The target is a YbaB/EbfC family DNA-binding protein from Weeksellaceae.

Target sequence: MLKNISTEKTILLRQKQEEIKRKLDQEFIIYNSGHISIRLSLLGNIIEISNPGSKGLIDIITIINEATTEARQLFDVKQAEMLQKELVNLI

Starting antibody Fv, numbered sequentially along each chain: VH: EVQLVESGGGLVQPGGSLRLSCAASGFPFGFYDMHWVRQAPGKGLEWVASIDRDDGKTYYADSVKGRFTISADTSKNTAYLQMNSLRAEDTAVYYCAREYQLLLAPINSPFDYWGQGTLVTVSS VL: DIQMTQSPSSLSASVGDRVTITCRASQSIRSYLAWYQQKPGKAPKLLIYSVRLKGSGVPSRFSGSRSGTDFTLTISSLQPEDFATYYCQQYYDYPLGWTFGQGTKVEIK

Structure prediction before any mutation:
């Protein structure tokens, strides 16, 4: 059960949340499937796709959707972990 | 430091009962889902049971449903596995494990700490 | 139940080799996939979670990846202390169906 958090600590936690979002917005991953590699942000913005001509359009769409789903889940986990560390530091 | 210590294993005849304990320390026990996982000799890992920290709801693998009961006593920082109607195929090392818990988000997580296990042998 | 099919069941490799272990889920588990290392007589240790995130103190030579329902653990340069059995685990359906692969025993020549 989470401790009750003061109004002052709640404001600090929100400030850290914004700071964490900014840090995570700058992170990227590479998702590989067969000969295709996709570089994308944790928010799902595609930066680069290598060897896109090695697959048909439907296959590429499928791979992009997998990549963006993995990036978003990674964002959610990292955000929750980083916020939890900040909460522990406040109490 | 986080510690989980299992006890209560031993030799028992088919149809018998045992109660395993998992004594926890080094973390706020009531905030974590607890699990039992078993490993038959020379075999892989098999999830057995779980207890949800929020509502106390319990979940079981089909192989043990109706025979095993997981419970927890937060005042003693201890999880239990009551095993009834034991069979030869229940012979295993039984581990308790803590689910890594993300308190600010409802995200499923794997087991970040395990006990050393306690051996249960079911034999005539 | 979601079935996790792990391959190979065992392998032998030399120190310095790149080792790849695969795990296939019988249905989508998104990125709810972990890898554990277990040495003889010891409890499992969490290596990787959420496909590619490293557990505490896990060396950089361990990495994880996914392609659809196929998941891979890679050891980029095998070390003597990596002799162990490795298990994948899906944790998608909380709390039901938290199933493990059969394990892969890694032996060092």
């Amino acid at each position: 059960m989470l401790k009750n958090i003061s109004t002052e600590k709640t404001i600090l936690l929100r400030q850290k949340q914004e700071e964490i979002k900014r840090k995570l917005d700058q992170e990227f991953i590479i998702y590989n499937s067969g000969h295709i590699s996709i570089r994308l942000s944790l928010l799902g913005n595609i930066i680069e796709i290598s060897n896109p001509g090695s697959k048909g359009l439907i296959d590429i769409i499928t791979i992009i959707n997998e990549a963006t789903t993995e990036a978003r889940q990674l964002f959610d986990v990292k955000q929750a972990e980083m916020l939890q560390k900040e909460l522990v530091n406040l109490i | 430091e986080v510690q989980l210590v299992e006890s209560g294993g031993g030799l028992v005849q088919p149809g018998g009962s045992l109660r395993l304990s998992c004594a926890a320390s080094g973390f706020p026990f009531g905030f974590y889902d607890m699990h039992w996982v078993r490993q038959a000799p020379g075999k892989g890992l098999e999830w057995v049971a779980s207890i949800d920290r929020d509502d106390g709801k319990t979940y079981y693998a089909d192989s043990v449903k109706g025979r095993f009961t997981i419970s927890a006593d937060t005042s003693k920082n201890t999880a239990y596995l009551q095993m009834n109607s034991l069979r030869a195929e229940d012979t295993a090392v039984y581990y308790c494990a803590r689910e890594y818990q993300l308190l600010l988000a409802p995200i499923n997580s794997p087991f970040d700490y395990w006990g050393q296990g306690t051996l249960v042998t079911v034999s005539s | 139940d979601i079935q996790m099919t792990q391959s190979p069941s065992s392998l032998s490799a030399s120190v310095g080799d790149r080792v790849t272990i695969t795990c296939r889920a019988s249905q989508s588990i998104r990125s709810y996939l972990a890898w554990y290392q277990q040495k003889p007589g010891k409890a499992p240790k969490l290596l990787i979670y959420s496909v590619r995130l490293k557990g505490s103190g896990v060396p950089s030579r361990f990495s994880g990846s996914r392609s659809g329902t196929d998941f891979t653990l890679t050891i980029s340069s095998l070390q003597p202390e990596d002799f162990a059995t490795y298990y994948c685990q899906q944790y998608y359906d909380y709390p039901l169906g938290w199933t493990f692969g059969q394990g892969t025993k890694v032996e060092i020549k």

All structures and binding outcomes here are predictions, with no affinity measurements behind them.

Round 1. How do heavy-chain L102V and light-chain S31Y compare with the starting design, our initial reference?

Result: The pair ranks far worse. In the reference, Leu102 in CDR-H3 rests against target Ala80 and Glu81, while Ser31 in CDR-L1 touches target Gln73 and makes a backbone hydrogen bond to it. The variant cannot be placed reliably. Valine may be too short or tyrosine too bulky.

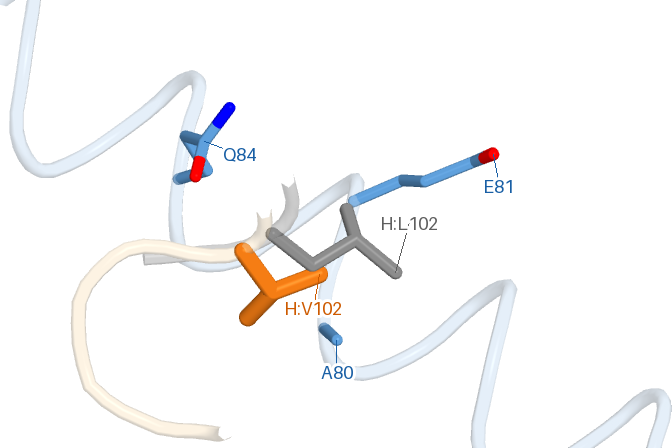
Heavy-chain L102V is laid onto the reference pose near target Ala80, Glu81 and Gln84, with the old side chain gray, the new one orange and target residues blue. Throughout, dashed lines are the polar contacts of just the one model drawn; the text counts only contacts that most of the models share.

Round 2. What does light-chain S31E do?

Result: It is predicted to weaken binding greatly. Serine's contact with target Gln73 gives way to an uncertain binding pose. A plausible cause is repulsion between the new glutamate and nearby target Glu70.

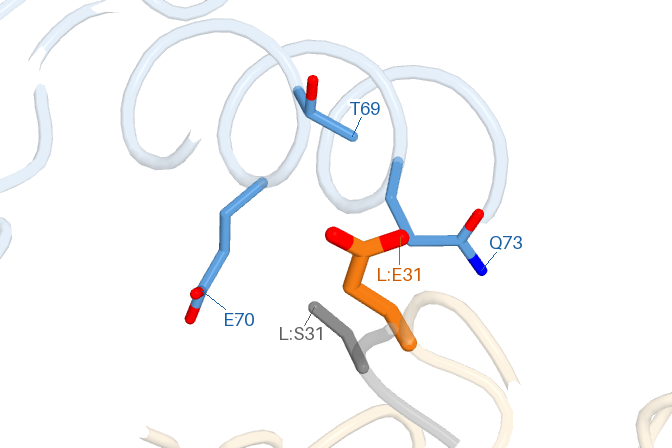
Light-chain S31E is shown with target Thr69, Glu70 and Gln73.

Round 3. What follows from heavy-chain F31I with light-chain S50Y?

Result: Both are predicted to be tolerated, with little net change. Isoleucine in CDR-H1 gives up phenylalanine's contact with target Met1. Tyr50 in CDR-L2 packs against target Val77, which serine only grazed, but heavy-chain Ile107 and light-chain Ser31 lose packing. These shifts may cancel, and the reference stays.

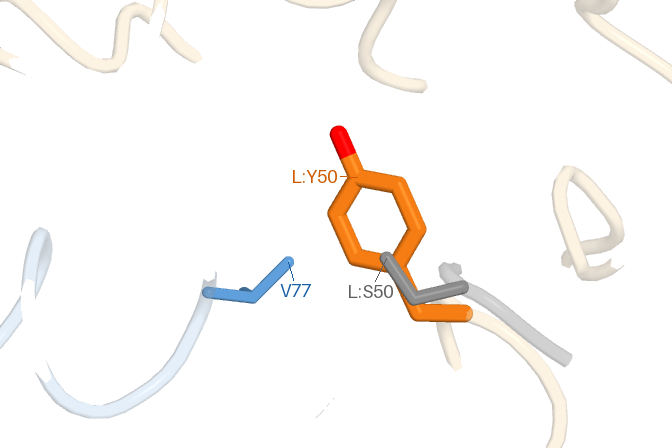
Light-chain S50Y is shown with target Val77.

Round 4. How does heavy-chain L103K fare with light-chain Y49T?

Result: The predicted loss is large, and no dependable pose emerges. In the reference, Leu103 lies against target Gln84 and hydrogen-bonds to it through the backbone, while framework Tyr49 packs and hydrogen-bonds with target Glu81. Threonine probably cannot reach as far, though lysine may share the blame.

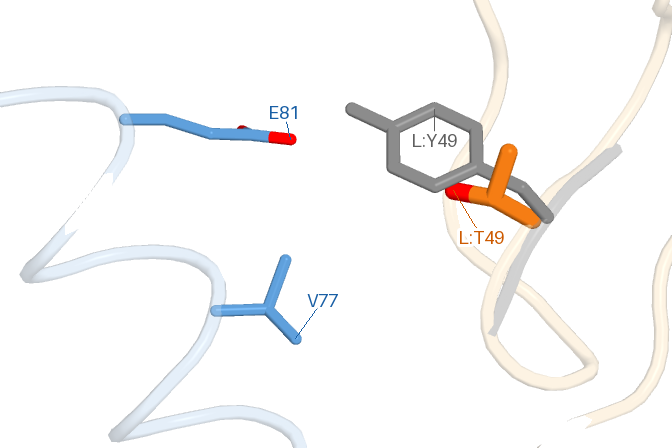
Light-chain Y49T is laid onto the reference pose near target Val77 and Glu81.

Round 5. What happens with heavy-chain F31L and light-chain R52N?

Result: This combination ranks far worse, and its placement is uncertain. Phe31 touched only target Met1. Arg52 in CDR-L2 did more, packing against target Ile29 and Leu74, hydrogen-bonding to the Ile30 backbone and forming a salt bridge with Glu70. Asparagine lacks that length and charge, making it the likelier cause.

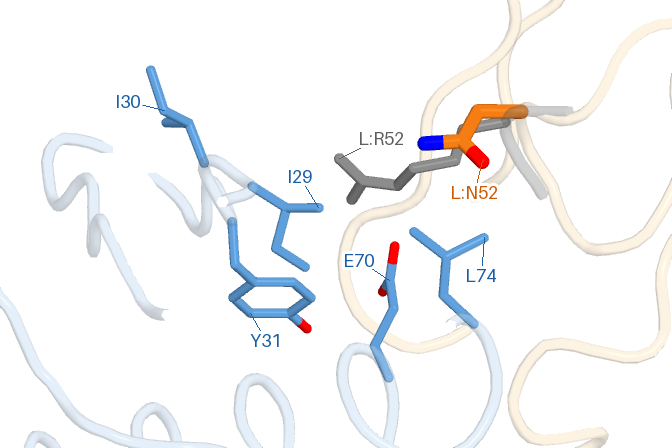
Light-chain R52N is shown with target Ile29, Ile30, Glu70 and Leu74.

Round 6. What is the effect of light-chain R30K?

Result: It ranks about level with the reference, which is retained. Both positively charged side chains merely brush target Gln73, so this CDR-L1 replacement changes little.

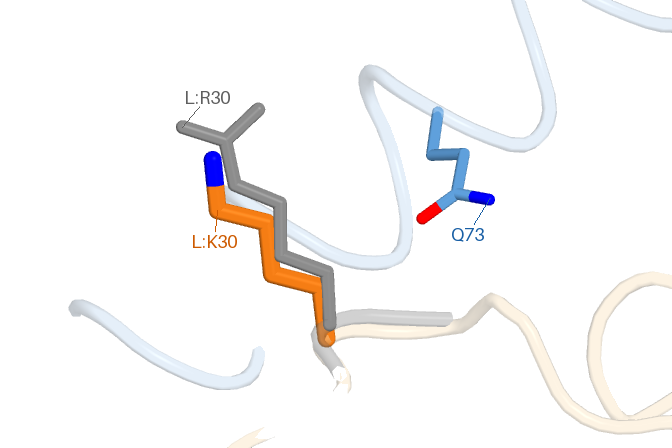
Light-chain R30K is shown with target Gln73.

Round 7. What does light-chain R52S do?

Result: It is expected to reduce affinity. The model finds no convincing pose, consistent with serine being unable to reproduce arginine's link between target Ile29 and Ile30 in the strand and Glu70 and Leu74 in the helix.

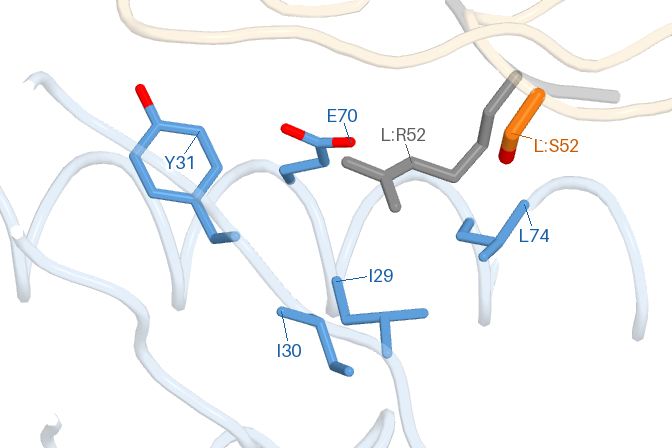
Light-chain R52S is shown with target Ile29, Ile30, Glu70 and Leu74.

Round 8. How does heavy-chain A105L fare with light-chain S31I?

Result: The pair brings a predicted gain and becomes the reference. Where alanine grazed target Ala80, Leu105 covers Asp76, Val77 and Ala80. Ile31 loses serine's backbone hydrogen bond but packs against target Glu70, Gln73 and Leu74.

Nearby, light-chain Arg30 settles against target Gln73 and Arg66 gains a salt bridge to Glu70, while heavy-chain Ile107 and light-chain Tyr32 lose packing. Broader nonpolar coverage of the helix probably helps, but neither replacement can be credited alone.

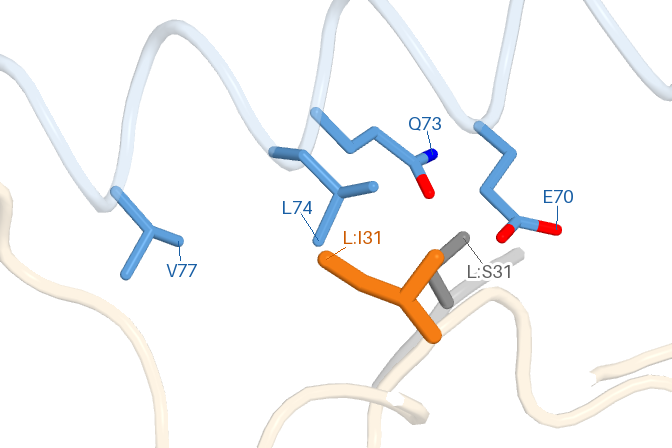
Light-chain S31I is shown with target Glu70, Gln73, Leu74 and Val77.

Round 9. What does light-chain S50Y do on this reference?

Result: It is predicted to be tolerated, without clear benefit, and is not kept. Serine skimmed target Leu74 and Val77. Tyrosine packs against Val77, but light-chain Leu53 loses that same contact, suggesting a simple exchange.

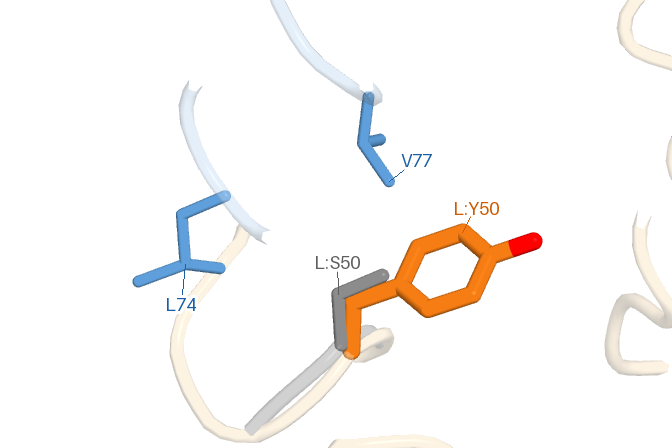
Light-chain S50Y is shown with target Leu74 and Val77.

Round 10. What is the effect of heavy-chain L104F?

Result: It is predicted to strengthen binding and joins the reference. Phenylalanine in CDR-H3 keeps leucine's contacts with target Leu83 and Leu87 and adds Gln84. The broad ring seems to cover this largely hydrophobic patch more fully.

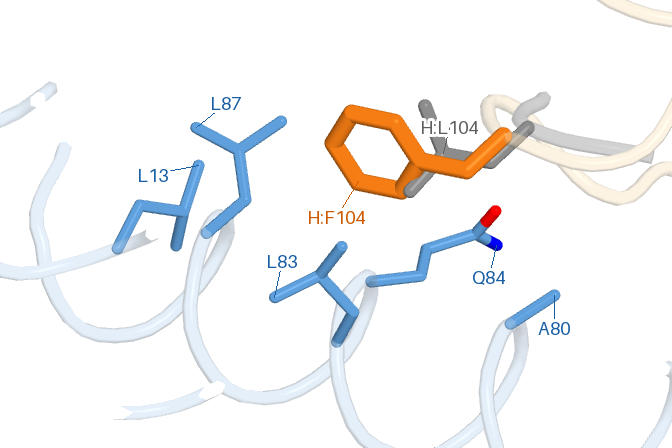
Heavy-chain L104F is shown with target Leu13, Ala80, Leu83, Gln84 and Leu87.

Round 11. What follows from heavy-chain L103N?

Result: The replacement ranks worse. Leucine's packing and backbone hydrogen bond with target Gln84 disappear, and asparagine finds no lasting partner. The pose shifts: heavy-chain Leu102 leaves target Ala80 and Glu81, backbone bonding to Gln84 passes to heavy-chain Tyr100 and Leu102, and heavy-chain Phe31 meets target Ile91. Leu103 may therefore help seat the whole loop.

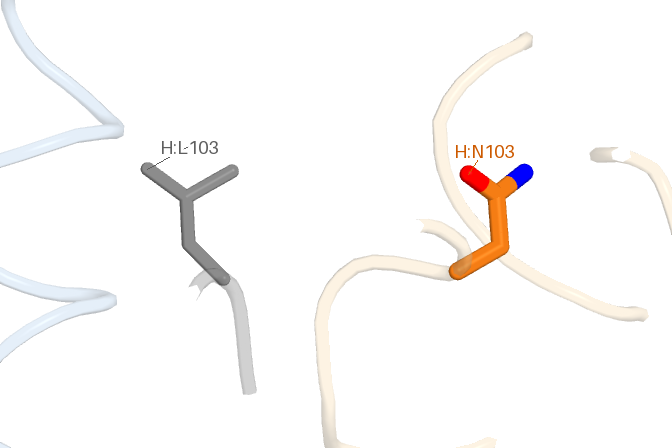
Heavy-chain L103N is shown with the old binder laid onto the new pose and no target residue close enough to draw.

Round 12. What happens with heavy-chain Y100F and light-chain I31V?

Result: Together they are predicted to be damaging. Without tyrosine's hydroxyl, Phe100 loses the hydrogen bond to target Glu81 and hardly contacts it. The shorter Val31 keeps target Glu70 and Gln73 but misses Leu74. Either loss could matter.

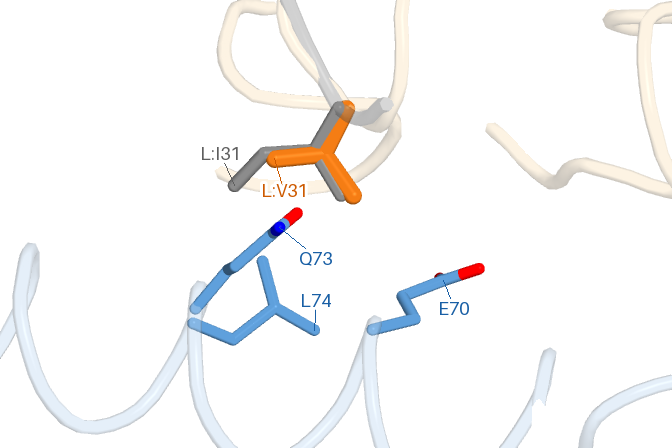
Light-chain I31V is shown with target Glu70, Gln73 and Leu74.

Round 13. How does light-chain R52E fare with light-chain L53V?

Result: A large loss is predicted. Glu52 keeps target Leu74 and forms a salt bridge with Lys78, but gives up arginine's links to Ile29, Ile30 and Glu70. Val53 retains target Lys78 while losing Leu74 and Val77. Light-chain Gly68 also loses its backbone hydrogen bond to target Tyr31. The new salt bridge apparently cannot compensate.

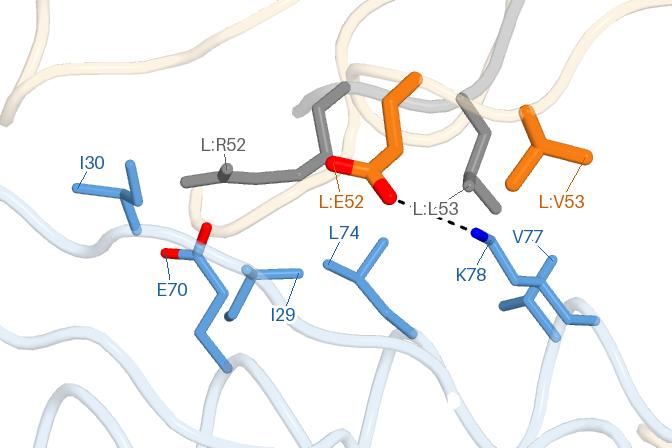
Light-chain R52E and L53V are shown with target Ile29, Ile30, Glu70, Leu74, Val77 and Lys78.

Round 14. What follows from heavy-chain I107G with light-chain R30I?

Result: The pair is expected to enhance affinity, and both replacements carry forward. Glycine drops Ile107's faint contact with target Val77, and Ile30 lies against target Gln73 as arginine did. These contacts do not explain the gain or show which replacement supplies it.

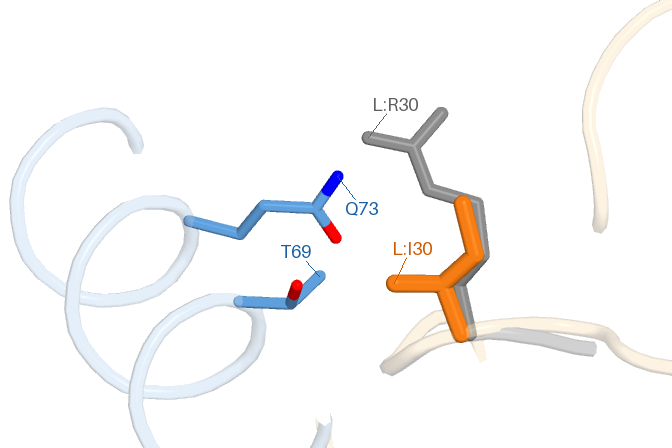
Light-chain R30I is shown with target Thr69 and Gln73.

Round 15. What does light-chain I31L do?

Result: It ranks far worse. Leucine meets target Glu70, Gln73 and Leu74 just as isoleucine does, so the contacts offer no explanation. Isoleucine's branch next to the backbone may fit the site better.

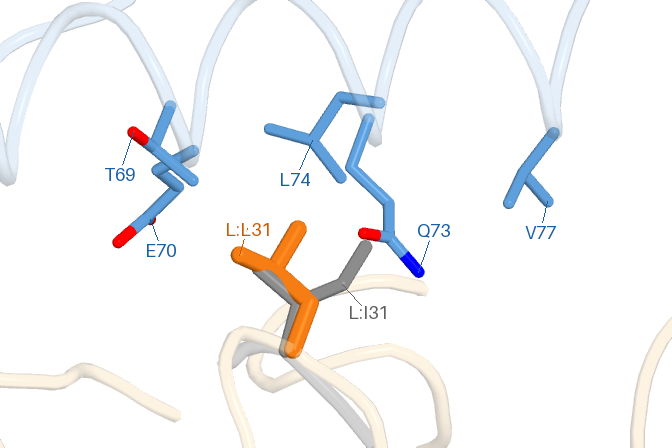
Light-chain I31L is shown with target Glu70, Gln73, Leu74 and Val77.

Round 16. What happens when light-chain I31L accompanies light-chain R52E?

Result: The pair is predicted to be highly damaging. Leu31 again keeps isoleucine's partners. Glu52 retains target Leu74 but loses the strand contacts and puts negative charge near Glu70, while light-chain Arg66 loses its packing on Glu70 and hydrogen bond to the target Glu66 backbone. Repulsion is plausible, although I31L alone already ranks far worse.

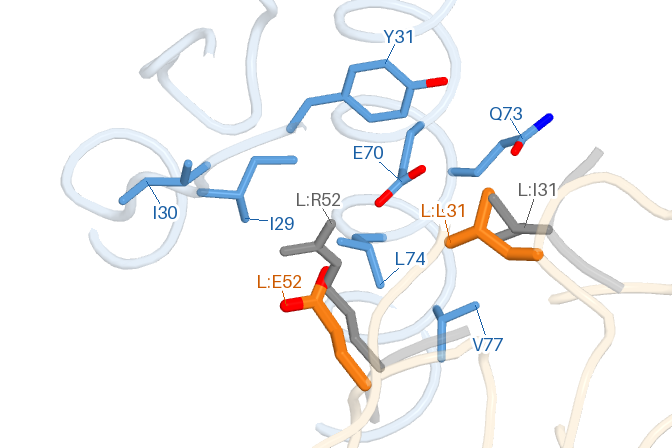
Light-chain I31L and R52E are shown with target Ile29, Ile30, Glu70, Gln73 and Leu74.

Round 17. What is the effect of heavy-chain F104E?

Result: It is predicted to weaken binding. In the current reference, the ring touches target Leu2, Ala80, Leu83, Gln84 and Leu87, whereas glutamate keeps only Leu83. A charged group seems poorly suited to this leucine-rich surface.

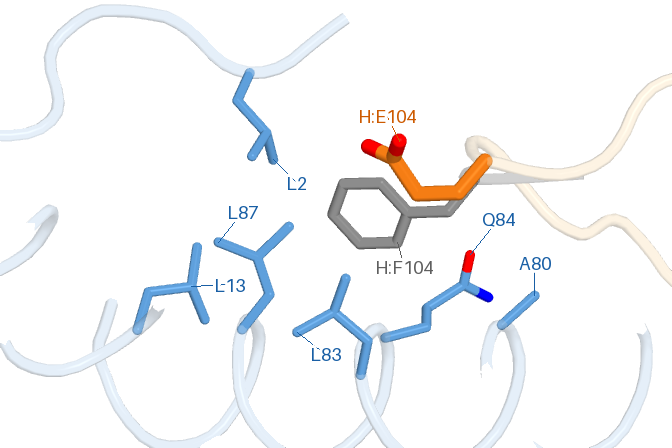
Heavy-chain F104E is shown with target Leu2, Ala80, Leu83, Gln84 and Leu87.

Round 18. What does light-chain S50E do?

Result: It is expected to reduce affinity sharply, and the pose becomes uncertain. Serine sat lightly beside target Leu74 and Val77. Since the larger tyrosine was tolerated earlier, charge beside these nonpolar residues is a likelier problem than size.

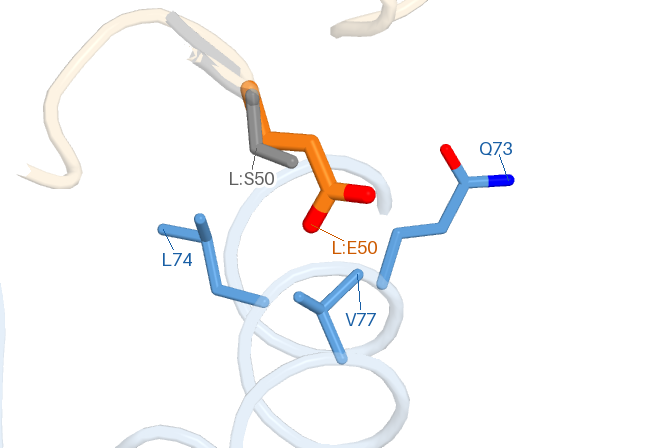
Light-chain S50E is laid onto the reference pose near target Gln73, Leu74 and Val77.

The best design comes from round 14 and carries heavy-chain L104F, A105L and I107G with light-chain R30I and S31I. It ranks far better than the start, and its interface is modelled with confidence.

Final sequence: VH: EVQLVESGGGLVQPGGSLRLSCAASGFPFGFYDMHWVRQAPGKGLEWVASIDRDDGKTYYADSVKGRFTISADTSKNTAYLQMNSLRAEDTAVYYCAREYQLLFLPGNSPFDYWGQGTLVTVSS VL: DIQMTQSPSSLSASVGDRVTITCRASQSIIIYLAWYQQKPGKAPKLLIYSVRLKGSGVPSRFSGSRSGTDFTLTISSLQPEDFATYYCQQYYDYPLGWTFGQGTKVEIK

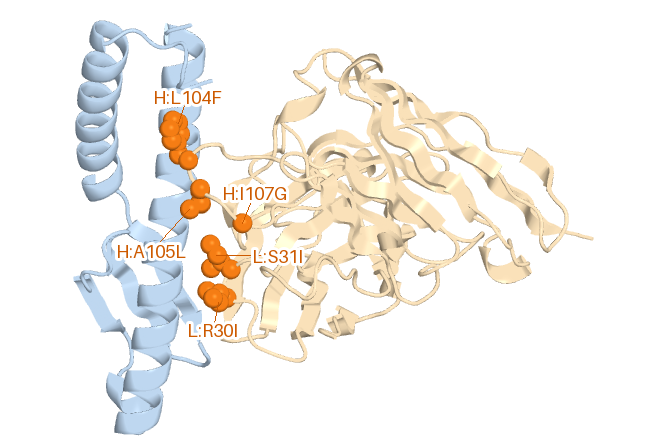
The final complex shows the target in pale blue, the binder in pale orange and side chains that differ from the start as orange spheres.

For this target, the predictions favor nonpolar coverage of the helix from Glu70 to Leu87. On the heavy chain, that means an aromatic ring at 104 against target Leu83 and Leu87, and leucine at 103 beside Gln84. Leucines at 102 and 105 extend the coverage, though neither was tested alone. On the light chain, position 31 favors isoleucine specifically, and Leu53 covers target Leu74 and Val77.

Among polar contacts, the predictions favor the long, positive light-chain Arg52, linking target Glu70 to the neighboring strand. The best design also keeps heavy-chain Tyr100 and light-chain Tyr49 hydrogen-bonded to target Glu81, and light-chain framework residues 66 to 68 bonded to target Glu70, Ser33 and Tyr31.

Heavy-chain 31 and 107 and light-chain 30 appear more flexible. The predictions argue against glutamate at light-chain 31, 50 or 52 or heavy-chain 104, short polar residues at light-chain 52 or heavy-chain 103, and leucine at light-chain 31.